# Reshaping a nanobody against acetyl-coenzyme A synthetase

The target is acetyl-coenzyme A synthetase from Stegodyphus dumicola.

Target sequence, possibly a single domain: MQHPAVHEVAVVGAPDPLRGAKVKAYVVLQDGWEATETLVRELQQHAKRLTAPYKYPREIEFVHTLPKTFSGKVKRDILRKHAENGEGSWE

Starting nanobody, numbered sequentially along the chain: QVQLVESGGGLVQAGGSLRLSCAASGSSISIYPMGWYRQAPGKERELVAAISSSGSRTYYADSVKGRFTISRDNAKNTVYLQMNSLKPEDTAVYYCAAKDTFGPYIYWGQGTQVTVSS

Structure prediction before any mutation:
């Protein structure tokens, strides 16, 4: 997802009560951008223009940083577990 | 850096209500999961309620379920804790916290005292 507001993004599958699964994006914003509902809709519309219908992220969560290996690769297992549990990492 | 300032604490009779506010500055709280902790004298600090950065999920400790409600207002950069049906056991210093979901940092407020008299 290429957008001026996006510094980094990682996309995983997440549970959805209605459909079994949905696409969830974890987004790190560039400096000076605010996490707003308007920006969520803008990012979703931007993704729709770049991919097939229904492949865009239905859920966007803004985060400060993404979990990475020492080699710099995103740890998607951590993201998937967070997406399954919601509050699992709080405690 | 986000700075957090709690307000709304005070003395209240058992059965009463209070609304705590946590005003944030320096950064938008919309990128942070937010929580309320409390610490009574001689006890460890405990998580009372939490709300995800998107607002889609909430958590409540069993001791406060049905009585406390956490909410957020991103336009005001503020998090609230509505406390109803207060009990003497709820007496504590209440702290607002912002957690970096996948990072190591927790940002704490200075705390606000809640005292519930019987």
């Amino acid at each position: 997802m290429q957008h001026p507001a996006v510094h980094e993004v990682a996309v995983v599958g997440a549970p959805d009560p209605l459909r079994g699964a949905k696409v969830k994006a974890y987004v790190v914003l560039q400096d000076g951008w605010e996490a707003t509902e308007t920006l969520v809709r803008e990012l979703q519309q931007h993704a729709k223009r770049l991919t097939a219908p229904y492949k865009y992220p239905r859920e966007i969560e803004f985060v400060h940083t993404l979990p990475k290996t020492f080699s710099g690769k995103v740890k998607r297992d951590i993201l998937r577990k967070h997406a399954e549990n919601g509050e699992g990492s709080w405690e | 850096q986000v700075q957090l300032v709690e307000s709304g604490g005070g003395l209240v009779q058992a059965g009463g209500s209070l609304r705590l506010s946590c005003a944030a500055s320096g950064s938008s709280i919309s990128i942070y999961p937010m929580g309320w902790y409390r610490q009574a004298p001689g006890k460890e600090r405990e998580l009372v309620a939490a709300i995800s950065s998107s607002g889609s999920r909430t958590y409540y400790a069993d001791s406060v379920k049905g009585r406390f409600t956490i909410s957020r207002d991103n336009a005001k950069n503020t998090v609230y804790l509505q406390m109803n049906s207060l009990k003497p056991e709820d007496t504590a210093v209440y702290y607002c916290a912002a957690k970096d979901t996948f990072g190591p940092y927790i940002y704490w407020g200075q705390g606000t005292q809640v005292t519930v008299s019987s």

All structures and binding changes here are computational predictions, and none has been checked by measurement.

## Round 1: T101S and F102R

According to the prediction, the T101S and F102R variant binds far worse than the starting design, our first baseline. In CDR3, F102 nestles among the target's Y26, V63, P67, I78, L79 and H82, while T101 rests on V63 and H82. Arginine would bring a charge into this largely hydrophobic pocket, and serine lacks threonine's methyl group. Either could hurt, but the variant has no reliable pose to inspect.

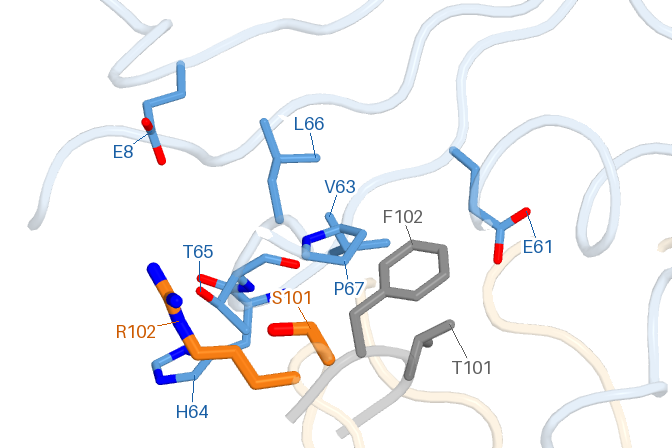
T101S and F102R overlaid on the baseline pose near target V63 and P67, with old side chains gray, new ones orange and target residues blue. Each close-up shows one of several predicted models, with close polar atoms joined by dashes; the discussion ignores those that don't recur across predictions.

## Round 2: I31F and D100E

The predicted effect of I31F and D100E on binding is about neutral. In CDR1, the larger F31 keeps isoleucine's contact with target F62 and also reaches A35 and T36. In CDR3, however, E100 only grazes target H64, which aspartate lay against, and the pose shifts. Gain and loss may cancel, and the baseline stays.

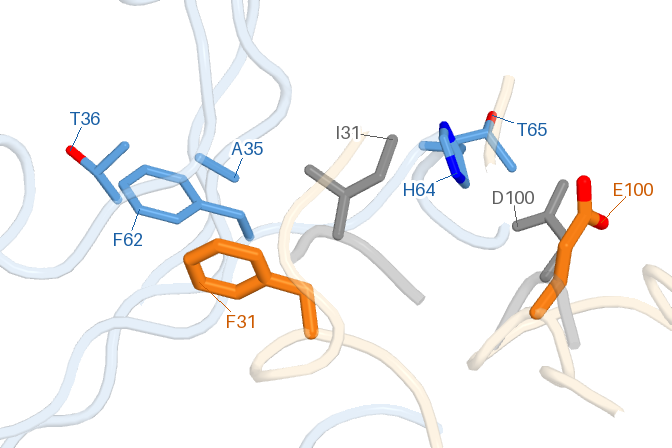
I31F and D100E beside target A35, T36, F62 and H64.

## Round 3: F102L and G103Y

With F102L and G103Y, predicted affinity slips, and neither is kept. Leucine is hydrophobic but may fill the pocket less well than a flat ring. The binder's G103 only brushes target T65, and tyrosine there would add bulk and restrict the CDR3 backbone. Without a dependable pose, both explanations are guesses.

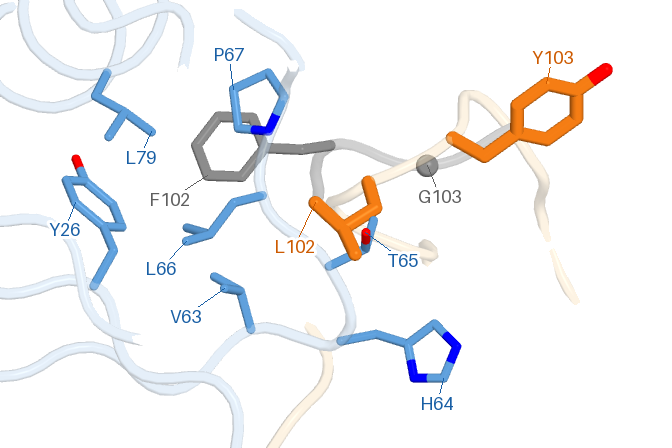
F102L and G103Y overlaid on the baseline pose near target Y26, T65 and P67.

## Round 4: S30M and S54T

The S30M and S54T variant is predicted to bind better, and becomes the baseline. In CDR1, S30 touched only target A35, hydrogen bonding to its backbone. Methionine's long, flexible side chain spreads across A35, T36, E37 and F62, while the binder's S28 picks up a bond to that backbone. In CDR2, T54 settles against target E61, where serine had no lasting contact. Both changes add packing, so either may contribute.

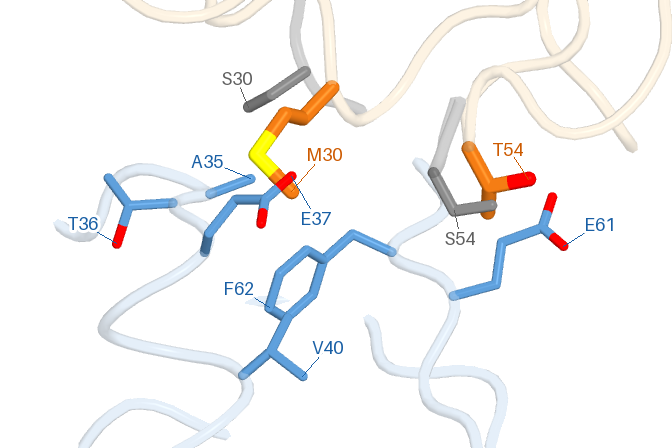
S30M and S54T with target A35, T36, E37, E61 and F62.

## Round 5: S28A and F102W

The computed effect of S28A and F102W is weaker binding, so the baseline stands. Alanine removes the hydroxyl from S28, the CDR1 residue bonded to the backbone of target A35. Tryptophan is aromatic, but its double ring may be too large for the pocket F102 occupies. No trustworthy pose emerges to separate these possibilities.

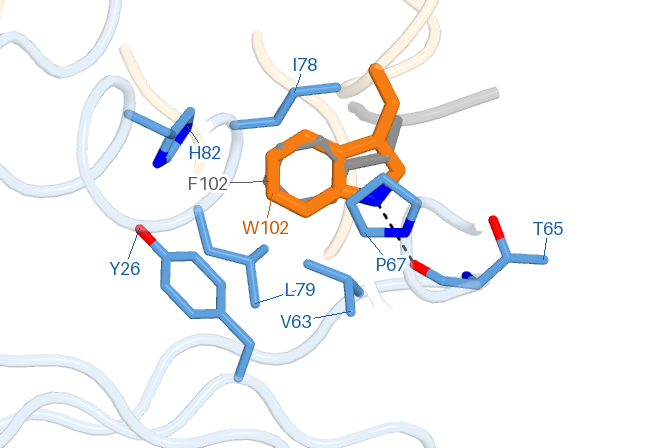
F102W among target Y26, V63, P67, I78, L79 and H82.

## Round 6: M30S and I31L

Where M30S and I31L are made, modelled affinity falls, and both are dropped. Serine touches only target A35, giving up T36, E37 and F62. Leucine, branched differently from isoleucine, keeps target H64 but loses F62. The binder's S28, S52 and T54 lose contacts too. A plausible reading is that CDR1 needs its hydrophobic hold on target F62.

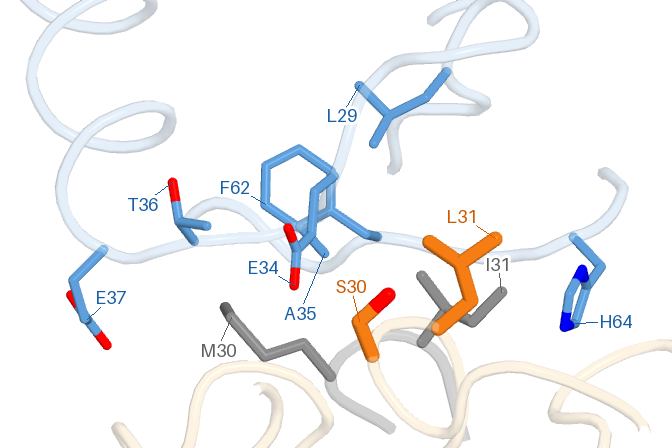
M30S and I31L near target A35, E37, F62 and H64.

## Round 7: G35F and F102Y

The prediction has the G35F and F102Y variant binding far worse than the baseline. G35, at the end of CDR1, sits just at the edge of target W90, and a ring there could crowd it. Y102 would push a polar hydroxyl into the mostly hydrophobic pocket. The pose is too uncertain to confirm either idea, and neither change stays.

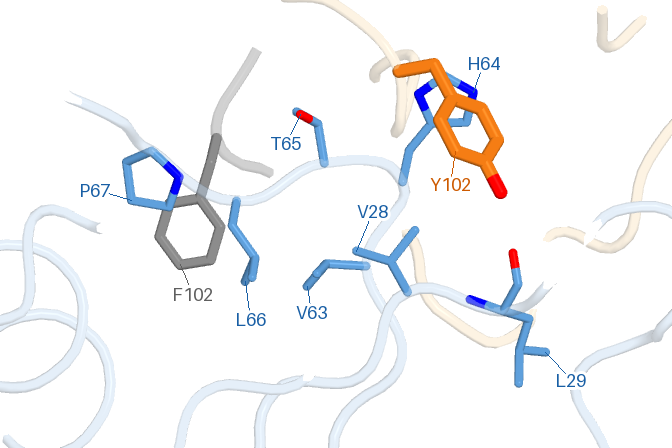
F102Y overlaid on the baseline pose near target V63, T65 and P67.

## Round 8: Y32N and T101S

The expected effect of Y32N and T101S is weaker binding, leaving the baseline in place. In CDR1, N32 forms a hydrogen bond to target H64, which tyrosine hardly reached. But S101 gives up threonine's packing on target V63 and H82, and only skims E61 and V63. The binder's S28, M30 and S52 also shed contacts. One new bond apparently cannot repay these losses.

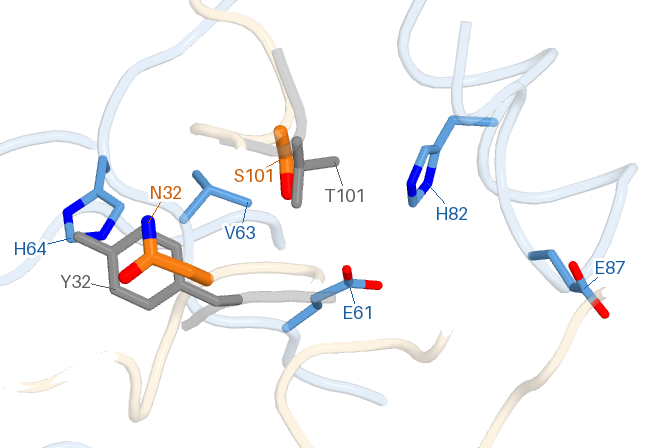
Y32N and T101S with target V63, H64 and H82.

## Round 9: P33E and D100E

With P33E and D100E, predicted affinity climbs, and the pair joins the baseline. In CDR1, P33 lay against target W90. Glutamate instead reaches out to hydrogen bond with target H82 and S89, which may outweigh its unfavorable closeness to the like-charged E61. E100 rests on target H64, as aspartate did. Elsewhere, the binder's I31 gains target V63 and its framework N74 bonds to target E37, while its S52 leaves E87. The contacts point toward E33, though it is not tested alone.

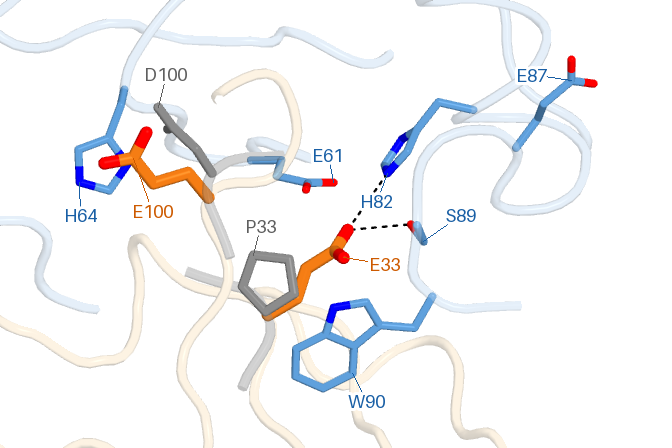
P33E and D100E with target E61, H64, H82, S89 and W90.

## Round 10: E33D and F102Y

According to the prediction, the E33D and F102Y variant binds far worse, and it is discarded. Aspartate keeps the charge but is one carbon shorter, perhaps too short to reach target H82 and S89. No reliable pose is found. Both variants carrying F102Y fare very poorly, which casts suspicion on burying its hydroxyl, although each includes another change.

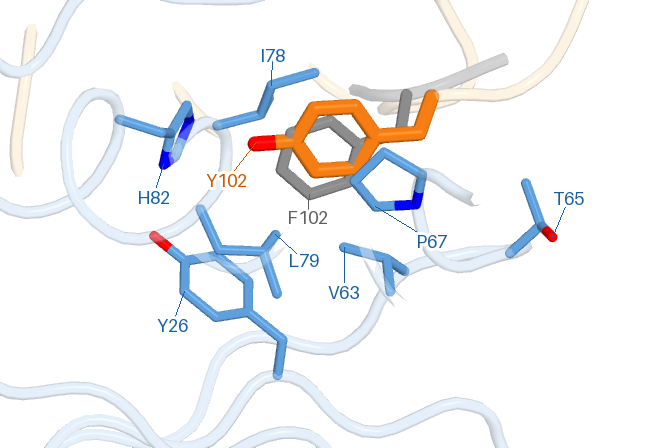
F102Y among target Y26, V63, P67, I78, L79 and H82.

## Round 11: E33L and S53F

The modelled effect of E33L and S53F is reduced binding, so neither carries forward. L33 packs on target W90 and avoids the repulsion from E61, but cannot bond to H82 or S89. In CDR2, F53 trades serine's hydrogen bond to target E61 for packing on I60 and E61. The binder's Y59 gains contact with W90, while its K99 loses W90 and its T54 loses E61. These polar sites seem to prefer hydrogen bonding to hydrophobic bulk.

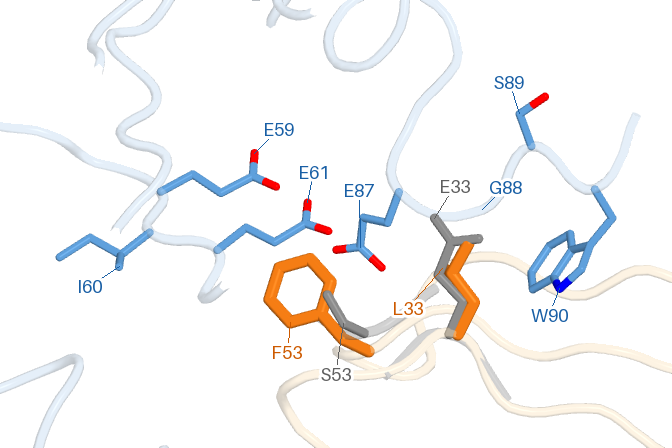
E33L and S53F near target I60, E61, S89 and W90.

## Round 12: M30S and R57S

Where M30S and R57S are made, predicted affinity drops sharply, and the baseline holds. S30 again retreats to target A35 alone. In CDR2, arginine lay along target N85 and G86, whereas the short serine bonds to target E59 instead. The binder's E33, S53 and T54 gain contacts as its S28, I31 and Y32 lose some. Removing two long side chains probably costs more packing than the rearrangement restores.

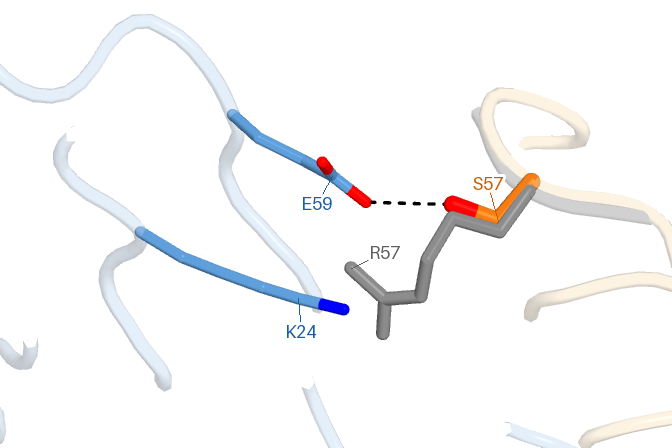
R57S near target K24 and E59, with the baseline binder overlaid on the variant's pose.

## Round 13: S53T and T58K

The S53T and T58K variant is predicted to bind worse and is set aside. T53 keeps serine's hydrogen bond to target E61 and adds packing there. CDR2 position 58 has no stable target contact as either residue. The binder's E33 gains a bond to target W90 and loses packing on S89. These small differences do not explain the decline.

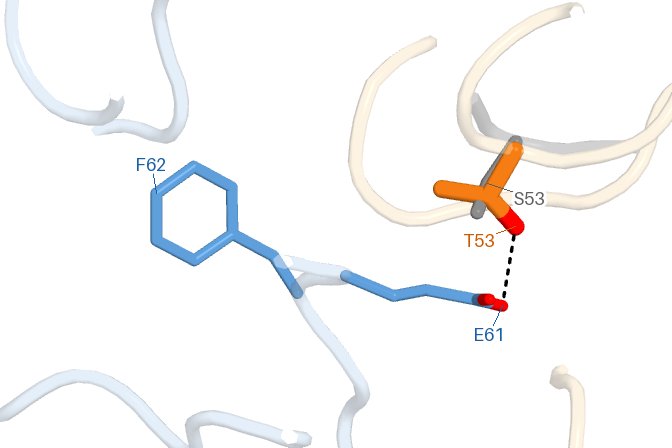
S53T beside target E61 and F62.

## Round 14: T101K and F102Q

The computed effect of T101K and F102Q is far weaker binding, and both are dropped. Lysine replaces the compact threonine resting on target H82 with a long, charged chain. Glutamine offers a polar amide to the pocket that held an aromatic ring. A poor match to this hydrophobic surface is likely, though there is no credible pose to show it.

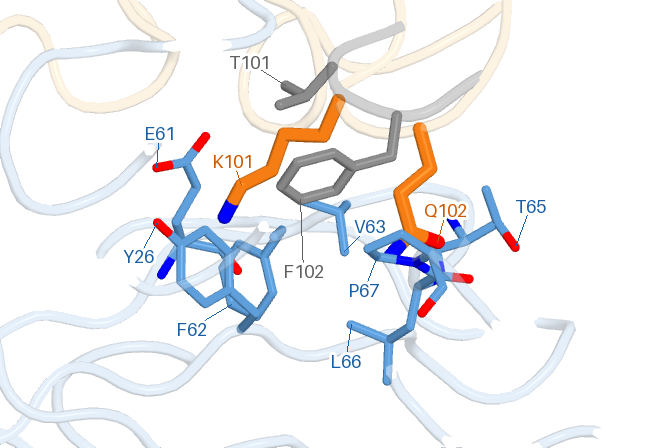
T101K and F102Q overlaid on the baseline pose near target Y26, V63 and P67.

## Round 15: S27D and I31F

With S27D and I31F, expected affinity rises, giving a new baseline. In CDR1, S27 had no lasting contact, whereas aspartate hydrogen bonds to target H64. F31 keeps isoleucine's contacts with target F62, V63 and H64 and adds A35. New bonds link the binder's E33, S56 and T101 to target W90, E59 and E61, respectively, while its S28 and Y32 let go of A35 and H64. I31F was part of a neutral pair in round 2, so the gain may depend on D27 or on changes adopted since.

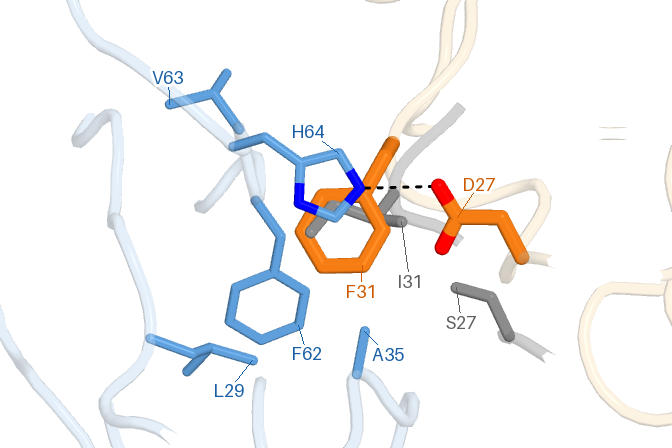
S27D and I31F with target A35, F62, V63 and H64.

## Round 16: F31L and T54S

According to the prediction, the F31L and T54S variant binds worse, so the baseline remains. L31 touches the same target residues as phenylalanine, though perhaps less fully. The clearer loss is in CDR2: T54 bonded to target E59 and packed on E59 and E61, while serine only grazes E59. The binder's S56 loses its bond to E59 too, and gains by its S28, Y32 and E33 evidently fall short. Threonine's methyl group may help seat this loop.

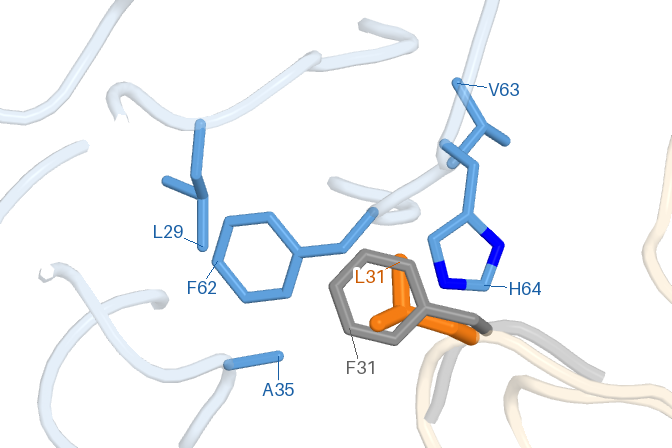
F31L with target A35, F62, V63 and H64.

## What this target wants

The best design comes from round 15 and carries S27D, S30M, I31F, P33E, S54T and D100E. It has a confidently modelled interface and is predicted to bind far better than the start.

Final sequence: QVQLVESGGGLVQAGGSLRLSCAASGDSIMFYEMGWYRQAPGKERELVAAISSTGSRTYYADSVKGRFTISRDNAKNTVYLQMNSLKPEDTAVYYCAAKETFGPYIYWGQGTQVTVSS

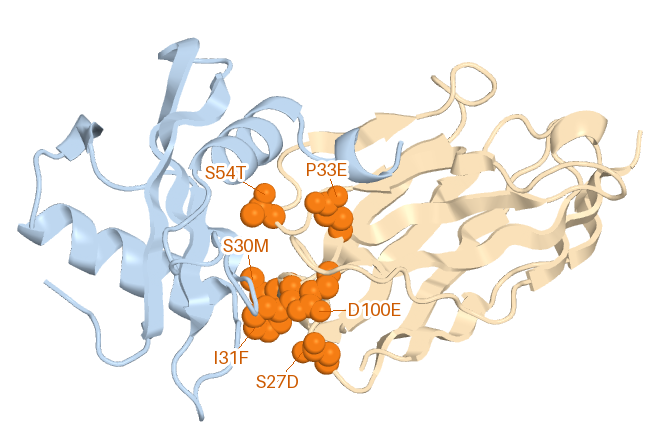
The final complex, with the target pale blue, the binder pale orange and side chains that differ from the start as orange spheres.

The predictions favor phenylalanine at binder position 102, filling the pocket formed by target Y26, V63, P67, I78, L79 and H82, with a compact threonine beside it at 101. Every variant replacing F102 fares worse, whether with arginine, leucine, tryptophan, tyrosine or glutamine, although each also carries a second change.

In CDR1, they favor large hydrophobic side chains, M30 and F31, over target A35 and F62. Acidic residues suit the target's histidines: the binder's D27 and E100 meet H64, and its E33 bonds to H82 and W90. Target W90 is also cradled by the binder's Y37, L47, A50, A97 and K99.

In CDR2, they favor small hydroxyl-bearing residues, S53, T54 and S56, facing target E59 and E61, along with the long R57, which bonds to the backbone of target E84.

The changes to avoid, as far as these paired comparisons show, are replacing F102, shrinking binder positions 30, 54, 57 or 101 to serine, putting leucine at 31, and swapping the hydrogen bonds at 33 and 53 for hydrophobic bulk.